The starting design was an antibody Fv with no reliably predicted position on its target, a helix-turn-helix domain-containing protein from Eubacteriales. All structures and binding outcomes here were computed, not measured. Numbering runs sequentially along each chain.

Target: MSFGSILKELRKANHITQGELAEFLKVSRPTIAGYETKDKQPDFEKLIKLSEFFNVSIDYLITGDSFGKSNPNLTETNQKIYSDYELEHSLMRQFIKLSYESRVDLIELAKVLQLRDKMHEPNL

Starting design: VH: QVQLQQSGAELVKPGASVKISCKASGVSITNSFMNWVKQRPGKGLEWIGQILALFDKRNYNGKFKGKATLTADKSSSTAYMQLSSLSSEDSAVYFCAREQIYGKRKWMAYWGQGTSVTVSS VL: DIQMTQTTSSLSASLGDRVTISCRASQDVSNYLNWYQQKPDGTVKLLIYYASNLHSGVPSRFSGSGSGTDYSLTISNLEQEDIATYFCQQDYDLTSTFGGGTKLEIK

The two are predicted to dock like this:
Amino acid sequence: MSFGSILKELRKANHITQGELAEFLKVSRPTIAGYETKDKQPDFEKLIKLSEFFNVSIDYLITGDSFGKSNPNLTETNQKIYSDYELEHSLMRQFIKLSYESRVDLIELAKVLQLRDKMHEPNL
Amino acid sequence: QVQLQQSGAELVKPGASVKISCKASGVSITNSFMNWVKQRPGKGLEWIGQILALFDKRNYNGKFKGKATLTADKSSSTAYMQLSSLSSEDSAVYFCAREQIYGKRKWMAYWGQGTSVTVSS
Amino acid sequence: DIQMTQTTSSLSASLGDRVTISCRASQDVSNYLNWYQQKPDGTVKLLIYYASNLHSGVPSRFSGSGSGTDYSLTISNLEQEDIATYFCQQDYDLTSTFGGGTKLEIK
């Protein structure tokens, strides 16, 4: 399955028009039509918004085949992987709201935390 | 945790209007449908309609078009239902219920406690 | 509108029994069917979503089955706390509809 066909199925099942979805993603309606019929793919920000709104994993949006089910009763292994995706989603939502300067600062903080994590690991 | 708190019981006269509130805590009301359901005494559940504040989108059961008006206030996380031109058939308990979406599937995962409306002369 | 029919409006059963509650749709709803429990105090809770999936925190003695137009809720090992009215609901169509409900009593 393609992203376009999955998006169309999700949109129709939830009774959402292309125009409404365009407003949500802040794109034109022809852009939504391009996603659905022409194998055009949105950027990560839009994928995250779609994943959160429809409550499906990004891998389901892209492939139509879910390594974790789009369903709240995931297995323990799938729940851990899904929880990691939730952390990534949360980070990106906050990151896209930041100024350029603040985004740079956040990246530098992440580098500092990576050094801290290395200090807690025994030398291998 | 998600909790839906509805306004208290209403006693109203025929022909009047009433506005019921449903305040969500632990979640924003913006990105999910808030549903409204009617239950007359000793009867089943009847779906009135839903609102999705994100798109200012409303879907009504045709039976309640012109009777019910759904609104939402994002800043207070509160959904509202106004019932107009009240008659004895509008005497019921009214529930709000927040929808959970998973892909193409949806269900009403969280329910308010209900608001009793009694229409009497 | 899609009509949902629960032909049994009231059931009596004994503790420990297996009870089956039926729901029929006027057209194929493709498993877009949910089950709700309303306790005597009026509290409503989700039990089953998408025909057969158990909602989190619901006891495993509850199960859903069916497809197309015919769906069932089964309660095994009936307990006192299962005294309630059970409603099916379709979410296939834009206008959602509920069954008339089946009231379950313990004799």
């Amino acid at each position: 399955m393609s992203f376009g066909s999955i998006l169309k199925e999700l949109r129709k099942a939830n009774h959402i028009t292309q125009g409404e979805l365009a407003e949500f993603l802040k794109v034109s309606r022809p852009t939504i039509a391009g996603y659905e019929t022409k194998d055009k793919q949105p950027d990560f920000e839009k994928l995250i918004k779609l994943s959160e709104f429809f409550n499906v994993s990004i891998d389901y949006l892209i492939t139509g085949d879910s390594f974790g089910k789009s369903n709240p009763n995931l297995t323990e292994t799938n729940q851990k992987i899904y929880s990691d995706y939730e952390l990534e989603h949360s980070l990106m939502r906050q990151f896209i709201k930041l100024s350029y300067e603040s985004r740079v600062d956040l990246i530098e903080l992440a580098k500092v935390l990576q050094l801290r994590d290395k200090m807690h690991e025994p030398n291998l | 945790q998600v909790q839906l708190q509805q306004s208290g019981a209403e006693l109203v006269k025929p022909g009047a209007s009433v506005k019921i509130s449903c305040k969500a805590s632990g979640v924003s009301i913006t990105n999910s449908f808030m549903n409204w359901v009617k239950q007359r005494p000793g009867k089943g559940l009847e779906w009135i309609g839903q609102i999705l504040a994100l798109f200012d989108k409303r879907n009504y059961n045709g039976k309640f078009k012109g009777k019910a008006t759904l609104t939402a206030d994002k800043s207070s996380s509160t959904a509202y239902m106004q019932l107009s031109s009240l008659s004895s058939e509008d005497s019921a308990v009214y529930f709000c219920a927040r929808e959970q979406i998973y892909g193409k599937r949806k269900w009403m995962a969280y329910w308010g406690q209900g608001t009793s409306v009694t229409v009497s002369s | 509108d899609i009509q949902m029919t629960q032909t049994t409006s009231s059931l009596s059963a004994s503790l420990g029994d297996r009870v089956t509650i039926s729901c029929r749709a006027s057209q194929d709803v493709s498993n877009y069917l949910n089950w709700y429990q309303q306790k005597p105090d009026g509290t409503v809770k989700l039990l089953i979503y998408y025909a057969s999936n158990l909602h989190s925190g619901v006891p495993s003695r509850f199960s859903g089955s069916g497809s197309g137009t015919d769906y069932s809720l089964t309660i095994s090992n009936l307990e006192q706390e299962d005294i309630a009215t059970y409603f099916c609901q379709q979410d296939y169509d834009l206008t959602s509809t509920f069954g008339g409900g089946t009231k379950l009593e313990i004799k």

Trial 1 made heavy-chain Phe55→Tyr/Lys104→Tyr, in CDR-H2 and CDR-H3, where neither residue had an assignable contact. Relative to the start, the predicted interaction was weaker. The pose remained uncertain, so no contact explained the loss.

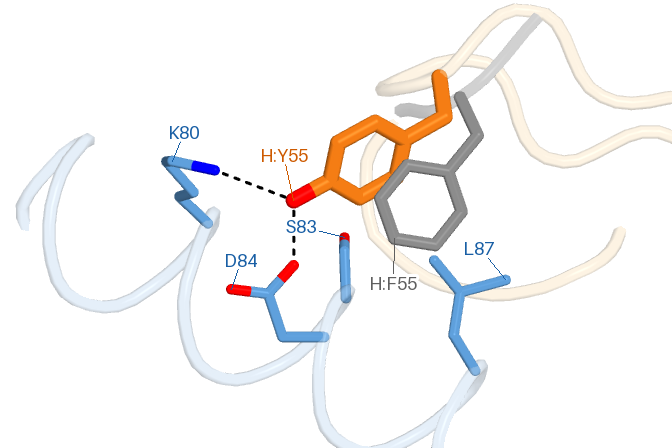
Heavy-chain Phe55→Tyr near target Lys80, Ser83, Asp84 and Leu87, with the old binder laid onto the new pose (old side chain gray, new orange, target blue). These views use one predicted model apiece and draw its polar contacts as dashes; the text counts only contacts that most of the models share.

Trial 2 tried heavy-chain Phe55→Ser/Tyr102→Trp/Trp107→Leu, three aromatic positions without known partners. The variant came out as a likely looser binder. It also lacked a dependable pose, and the three effects could not be separated.

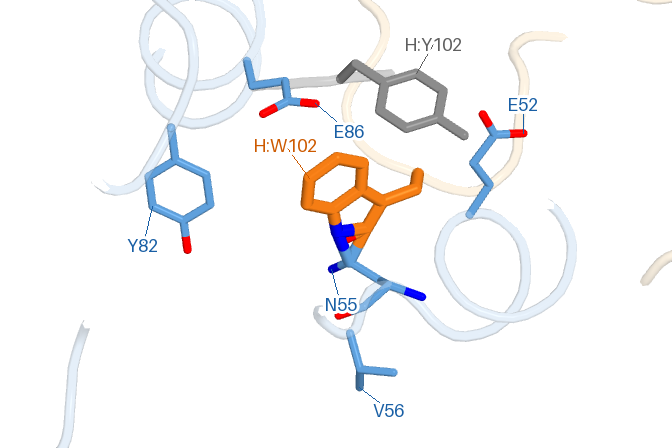
Heavy-chain Tyr102→Trp with target Glu52, Asn55, Val56, Tyr82 and Glu86, the old binder laid onto the new pose.

Trial 3 made heavy-chain Asn31→Asp in CDR-H1, also without known partners. This left predicted binding about the same. The added negative charge did not settle the pose, and the start was kept.

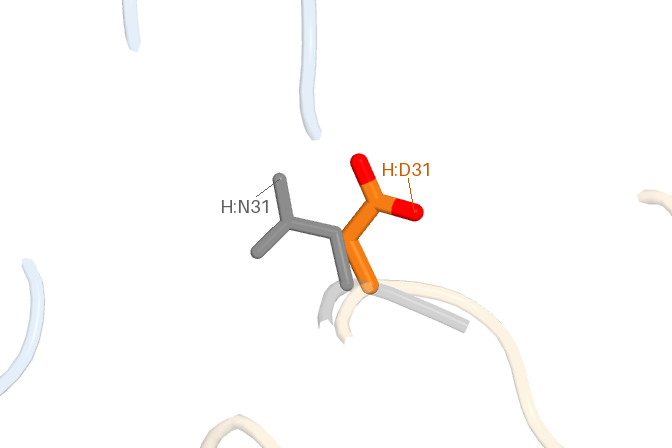
Heavy-chain Asn31→Asp, with no target residue close enough to draw.

Trial 4 combined heavy-chain Lys57→Glu/Gly103→Thr, reversing a CDR-H2 charge and adding a branched side chain to CDR-H3. Their original contacts were unknown. Binding was expected to be weaker, and the placement stayed too uncertain to show why.

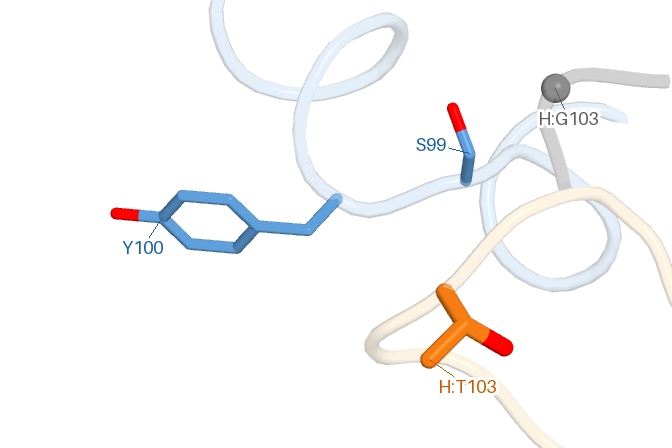
Heavy-chain Gly103→Thr with target Ser99 and Tyr100, the old binder laid onto the new pose.

Trial 5 enlarged two CDR-H3 residues of unknown contacts through heavy-chain Ile101→Phe/Gly103→Lys. Relative to the start, the modelled interaction weakened. Again no trustworthy pose emerged.

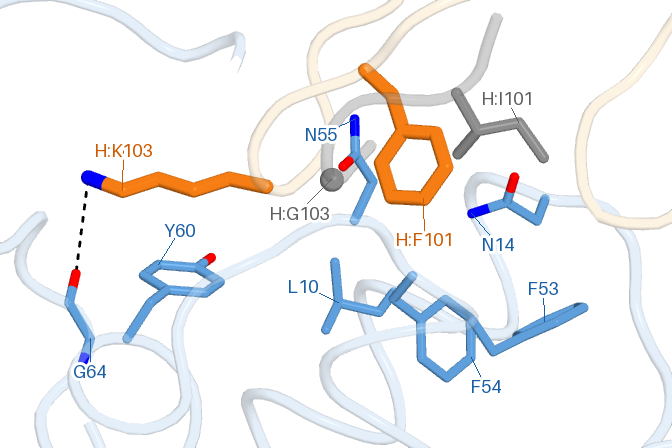
Heavy-chain Ile101→Phe/Gly103→Lys with target Leu10, Asn14, Phe53, Phe54 and Asn55.

Trial 6 took heavy-chain Ile101→Phe alone. This binder too was predicted to be looser. The ring was therefore unfavorable by itself, although no contacts could be assigned to explain it.

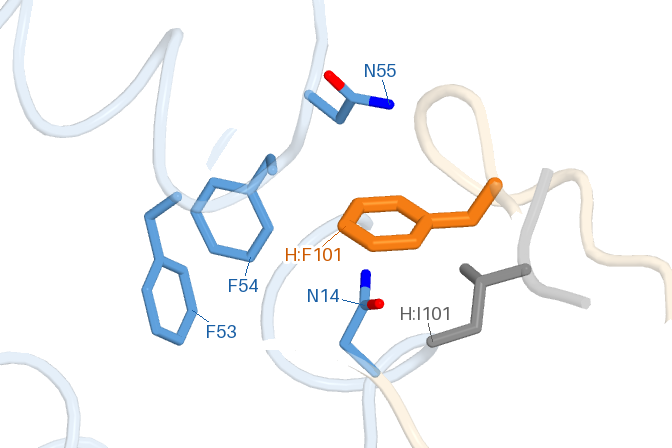
Heavy-chain Ile101→Phe with target Asn14, Phe53, Phe54 and Asn55.

Trial 7 made heavy-chain Tyr102→Gln, at a CDR-H3 position still without defined partners. The replacement strengthened the predicted interaction and gave the new working design. A pose could now be read, with Gln102 grazing target Phe54 and Asn55. Such light contact hardly explained the gain, but a slimmer, flexible side chain may have let the loop settle where the ring could not.

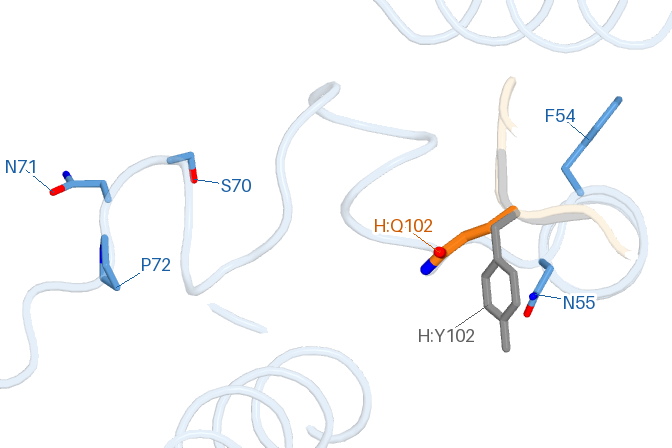
Heavy-chain Tyr102→Gln with target Phe54, Asn55, Ser70, Asn71 and Pro72.

Trial 8 made heavy-chain Lys104→Met. The lysine lay against helical target residues Glu9, Leu10 and Ala13 and formed a salt bridge with Glu9. Binding was expected to weaken. Methionine kept the same packing partners but had no charge to offer, so the lost salt bridge was the likely cost.

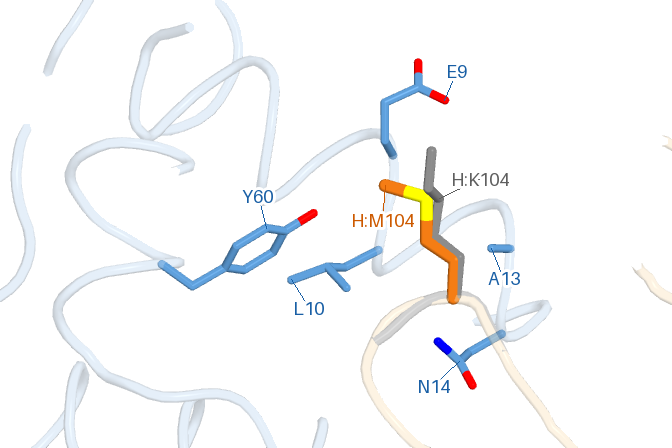
Heavy-chain Lys104→Met with target Glu9, Leu10, Ala13, Asn14 and Tyr60, the old binder laid onto the new pose.

Trial 9 introduced light-chain Tyr49→Arg/Tyr92→Lys/Leu94→Ile. Framework Tyr49 and CDR-L3 Tyr92 had no persistent contacts, while Leu94 rested on target His15. The predicted interaction was stronger than the working design's, and all three replacements were carried forward. The pose shifted, yet Ile94 still met His15 and neither basic residue had a steady partner. These contacts did not explain the gain or single out a replacement.

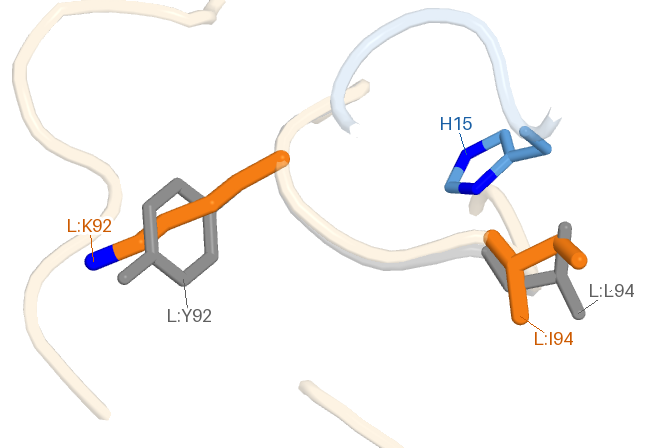
Light-chain Tyr92→Lys/Leu94→Ile with target His15, the old binder laid onto the new pose.

Trial 10 made heavy-chain Phe55→Tyr/Arg98→Thr/Gln102→Tyr. Phe55 sat against target Ile16, Glu20 and Phe24, Arg98 had no lasting contact, and Gln102 brushed target Phe54, Asn55, Val56 and Tyr85. The binder was predicted to be far looser, and its pose became uncertain. Restoring Tyr102 plausibly undid the gain of trial 7, though the other two replacements may have contributed.

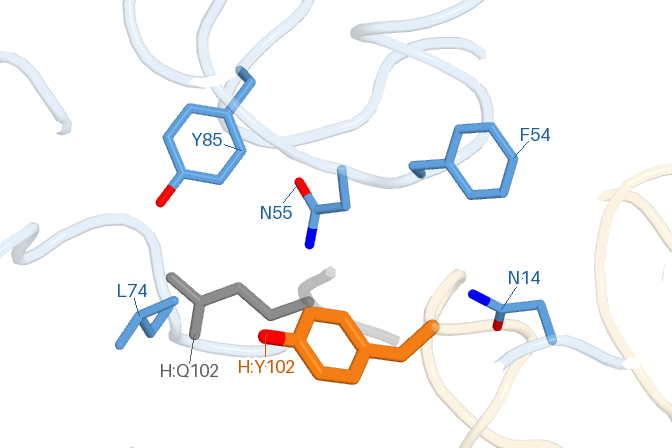
Heavy-chain Gln102→Tyr with target Asn14, Phe54, Asn55, Leu74 and Tyr85, the variant laid onto the earlier pose.

Trial 11 paired heavy-chain Lys104→Ile with light-chain His55→Gln in CDR-L2. The lysine held its salt bridge to target Glu9, whereas the histidine had no regular partner. The pair weakened the modelled interaction. Ile104 still met target Glu9, Leu10 and Ala13, and Gln55 gained nothing. Loss of the charge pair was again a likely cause, though not isolated here.

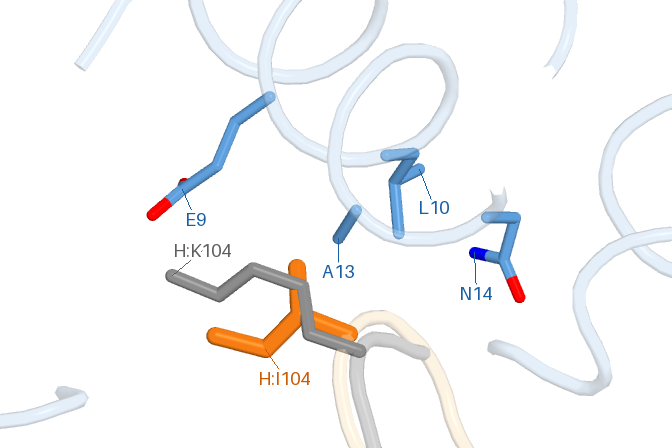
Heavy-chain Lys104→Ile with target Glu9, Leu10, Ala13 and Asn14.

Trial 12 made heavy-chain Lys104→Phe alone, at the same site beside target Glu9, Leu10 and Ala13. Binding was expected to be much weaker. The ring touched all three but formed no salt bridge. Since the drop exceeded methionine's, rigid bulk probably added a penalty of its own.

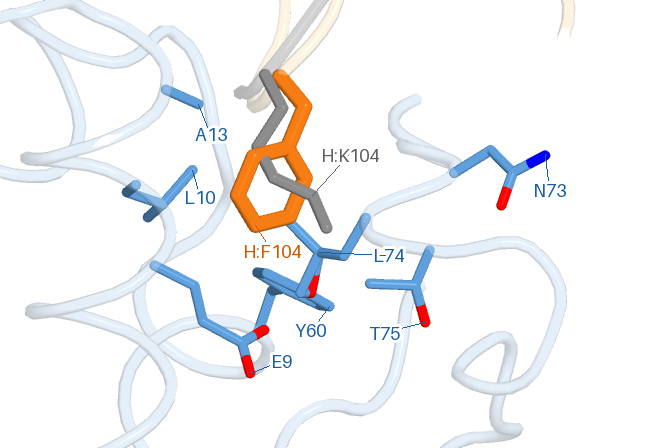
Heavy-chain Lys104→Phe with target Glu9, Leu10, Ala13, Tyr60, Asn73, Leu74 and Thr75.

Trial 13 tried heavy-chain Phe55→Ile/Gln100→Ile. Phe55 lay on target Ile16, Glu20 and Phe24, and Gln100 in CDR-H3 had no consistent contact. Relative to the working design, the predicted interaction was stronger, and both replacements were kept. In a shifted pose, Ile55 met target Glu20, Glu23 and Phe24, and Ile100 reached target Glu76. Heavy-chain Leu52 and Ile101 both gained contact with target Phe53, and Ile101 also with Asn14. The compact isoleucines may have let both loops seat more closely, but neither was tested alone.

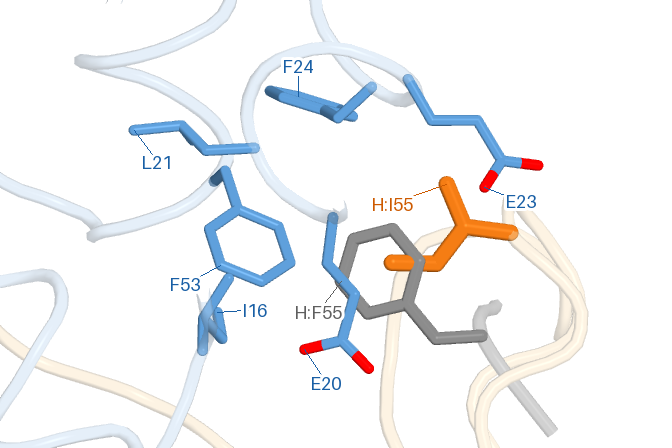
Heavy-chain Phe55→Ile with target Ile16, Glu20, Leu21, Glu23, Phe24 and Phe53.

Trial 14 combined heavy-chain Gln102→Ser/Lys104→Tyr with light-chain Arg49→Asn. Gln102 now rested on target Pro72, Arg49 hydrogen-bonded to that proline's backbone, and Lys104 still paired with target Glu9. The variant came out as a likely far looser binder. The pose moved, Ser102 only skimmed target Phe54 and Asn55, and Asn49 had no steady partner. Tyr104 kept the helix packing and added a hydrogen bond to target Tyr60, which apparently could not offset losing the salt bridge and both holds on Pro72.

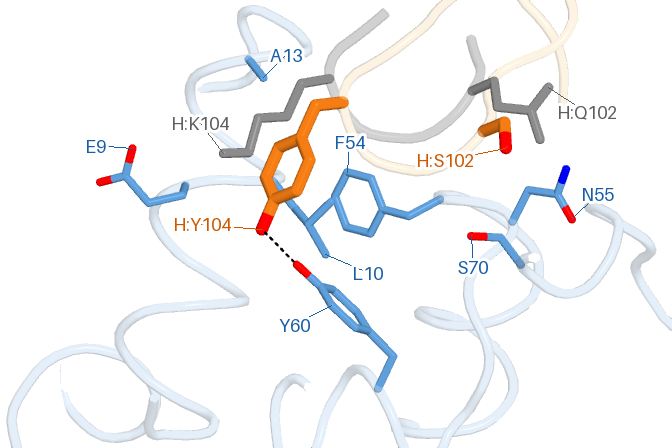
Heavy-chain Gln102→Ser/Lys104→Tyr with target Glu9, Leu10, Ala13, Phe54, Asn55, Tyr60 and Ser70.

Trial 15 made heavy-chain Ile55→Lys/Trp107→Lys with light-chain Asp93→Val. Ile55 contacted target Glu20, Glu23 and Phe24, Trp107 lay against target Pro72, and Asp93 just reached target His15. The combination greatly weakened predicted binding and left no reliable pose. Trading two hydrophobic contact residues for charged ones was a plausible cause, despite the nearby glutamates, but the valine's share was unknown.

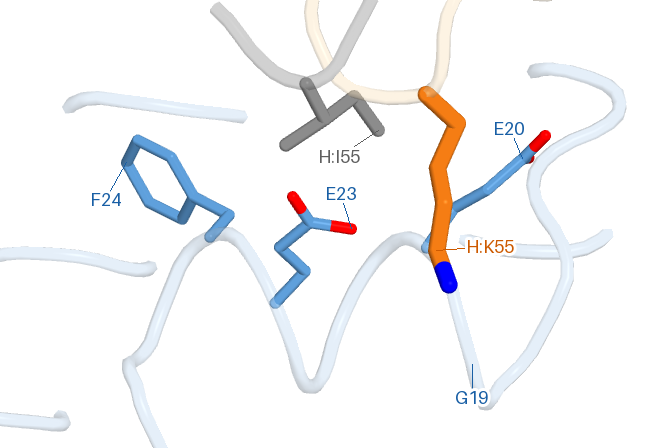
Heavy-chain Ile55→Lys with target Gly19, Glu20, Glu23 and Phe24.

The best design was that of trial 13, carrying heavy-chain Phe55→Ile/Gln100→Ile/Tyr102→Gln and light-chain Tyr49→Arg/Tyr92→Lys/Leu94→Ile. It was predicted to bind far better than the start, with moderate confidence in the modelled interface.

Final design: VH: QVQLQQSGAELVKPGASVKISCKASGVSITNSFMNWVKQRPGKGLEWIGQILALIDKRNYNGKFKGKATLTADKSSSTAYMQLSSLSSEDSAVYFCAREIIQGKRKWMAYWGQGTSVTVSS VL: DIQMTQTTSSLSASLGDRVTISCRASQDVSNYLNWYQQKPDGTVKLLIRYASNLHSGVPSRFSGSGSGTDYSLTISNLEQEDIATYFCQQDKDITSTFGGGTKLEIK

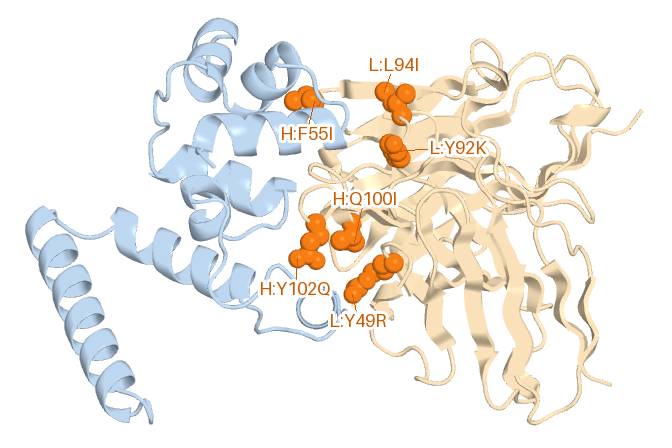
The final complex, target pale blue and binder pale orange, with side chains that differ from the start as orange spheres.

The predictions favored a central CDR-H3 with lysine at heavy-chain 104, long enough to lie along target Leu10 and Ala13 and charged to pair with Glu9. Glutamine was preferred to tyrosine at heavy-chain 102, and isoleucine to phenylalanine at 101, beside target Asn14, Phe53 and Phe54. Heavy-chain Gly103 made backbone hydrogen bonds to target Asn14 and Phe54, suggesting a position best left small.

Around that loop, the favored design placed aliphatic heavy-chain Leu52, Leu54 and Ile55 against target Phe53 and Phe24, with heavy-chain Lys57 bridging to target Glu20. Heavy-chain Gln102 and Trp107 and light-chain Arg49 held target Pro72, while light-chain Ile94 and the backbone of Lys92 met target His15. These surrounding preferences were less certain, being drawn from the model and from grouped replacements. The predictions argued most clearly against removing the charge at heavy-chain 104 or putting aromatic rings at heavy-chain 101, 102 or 104.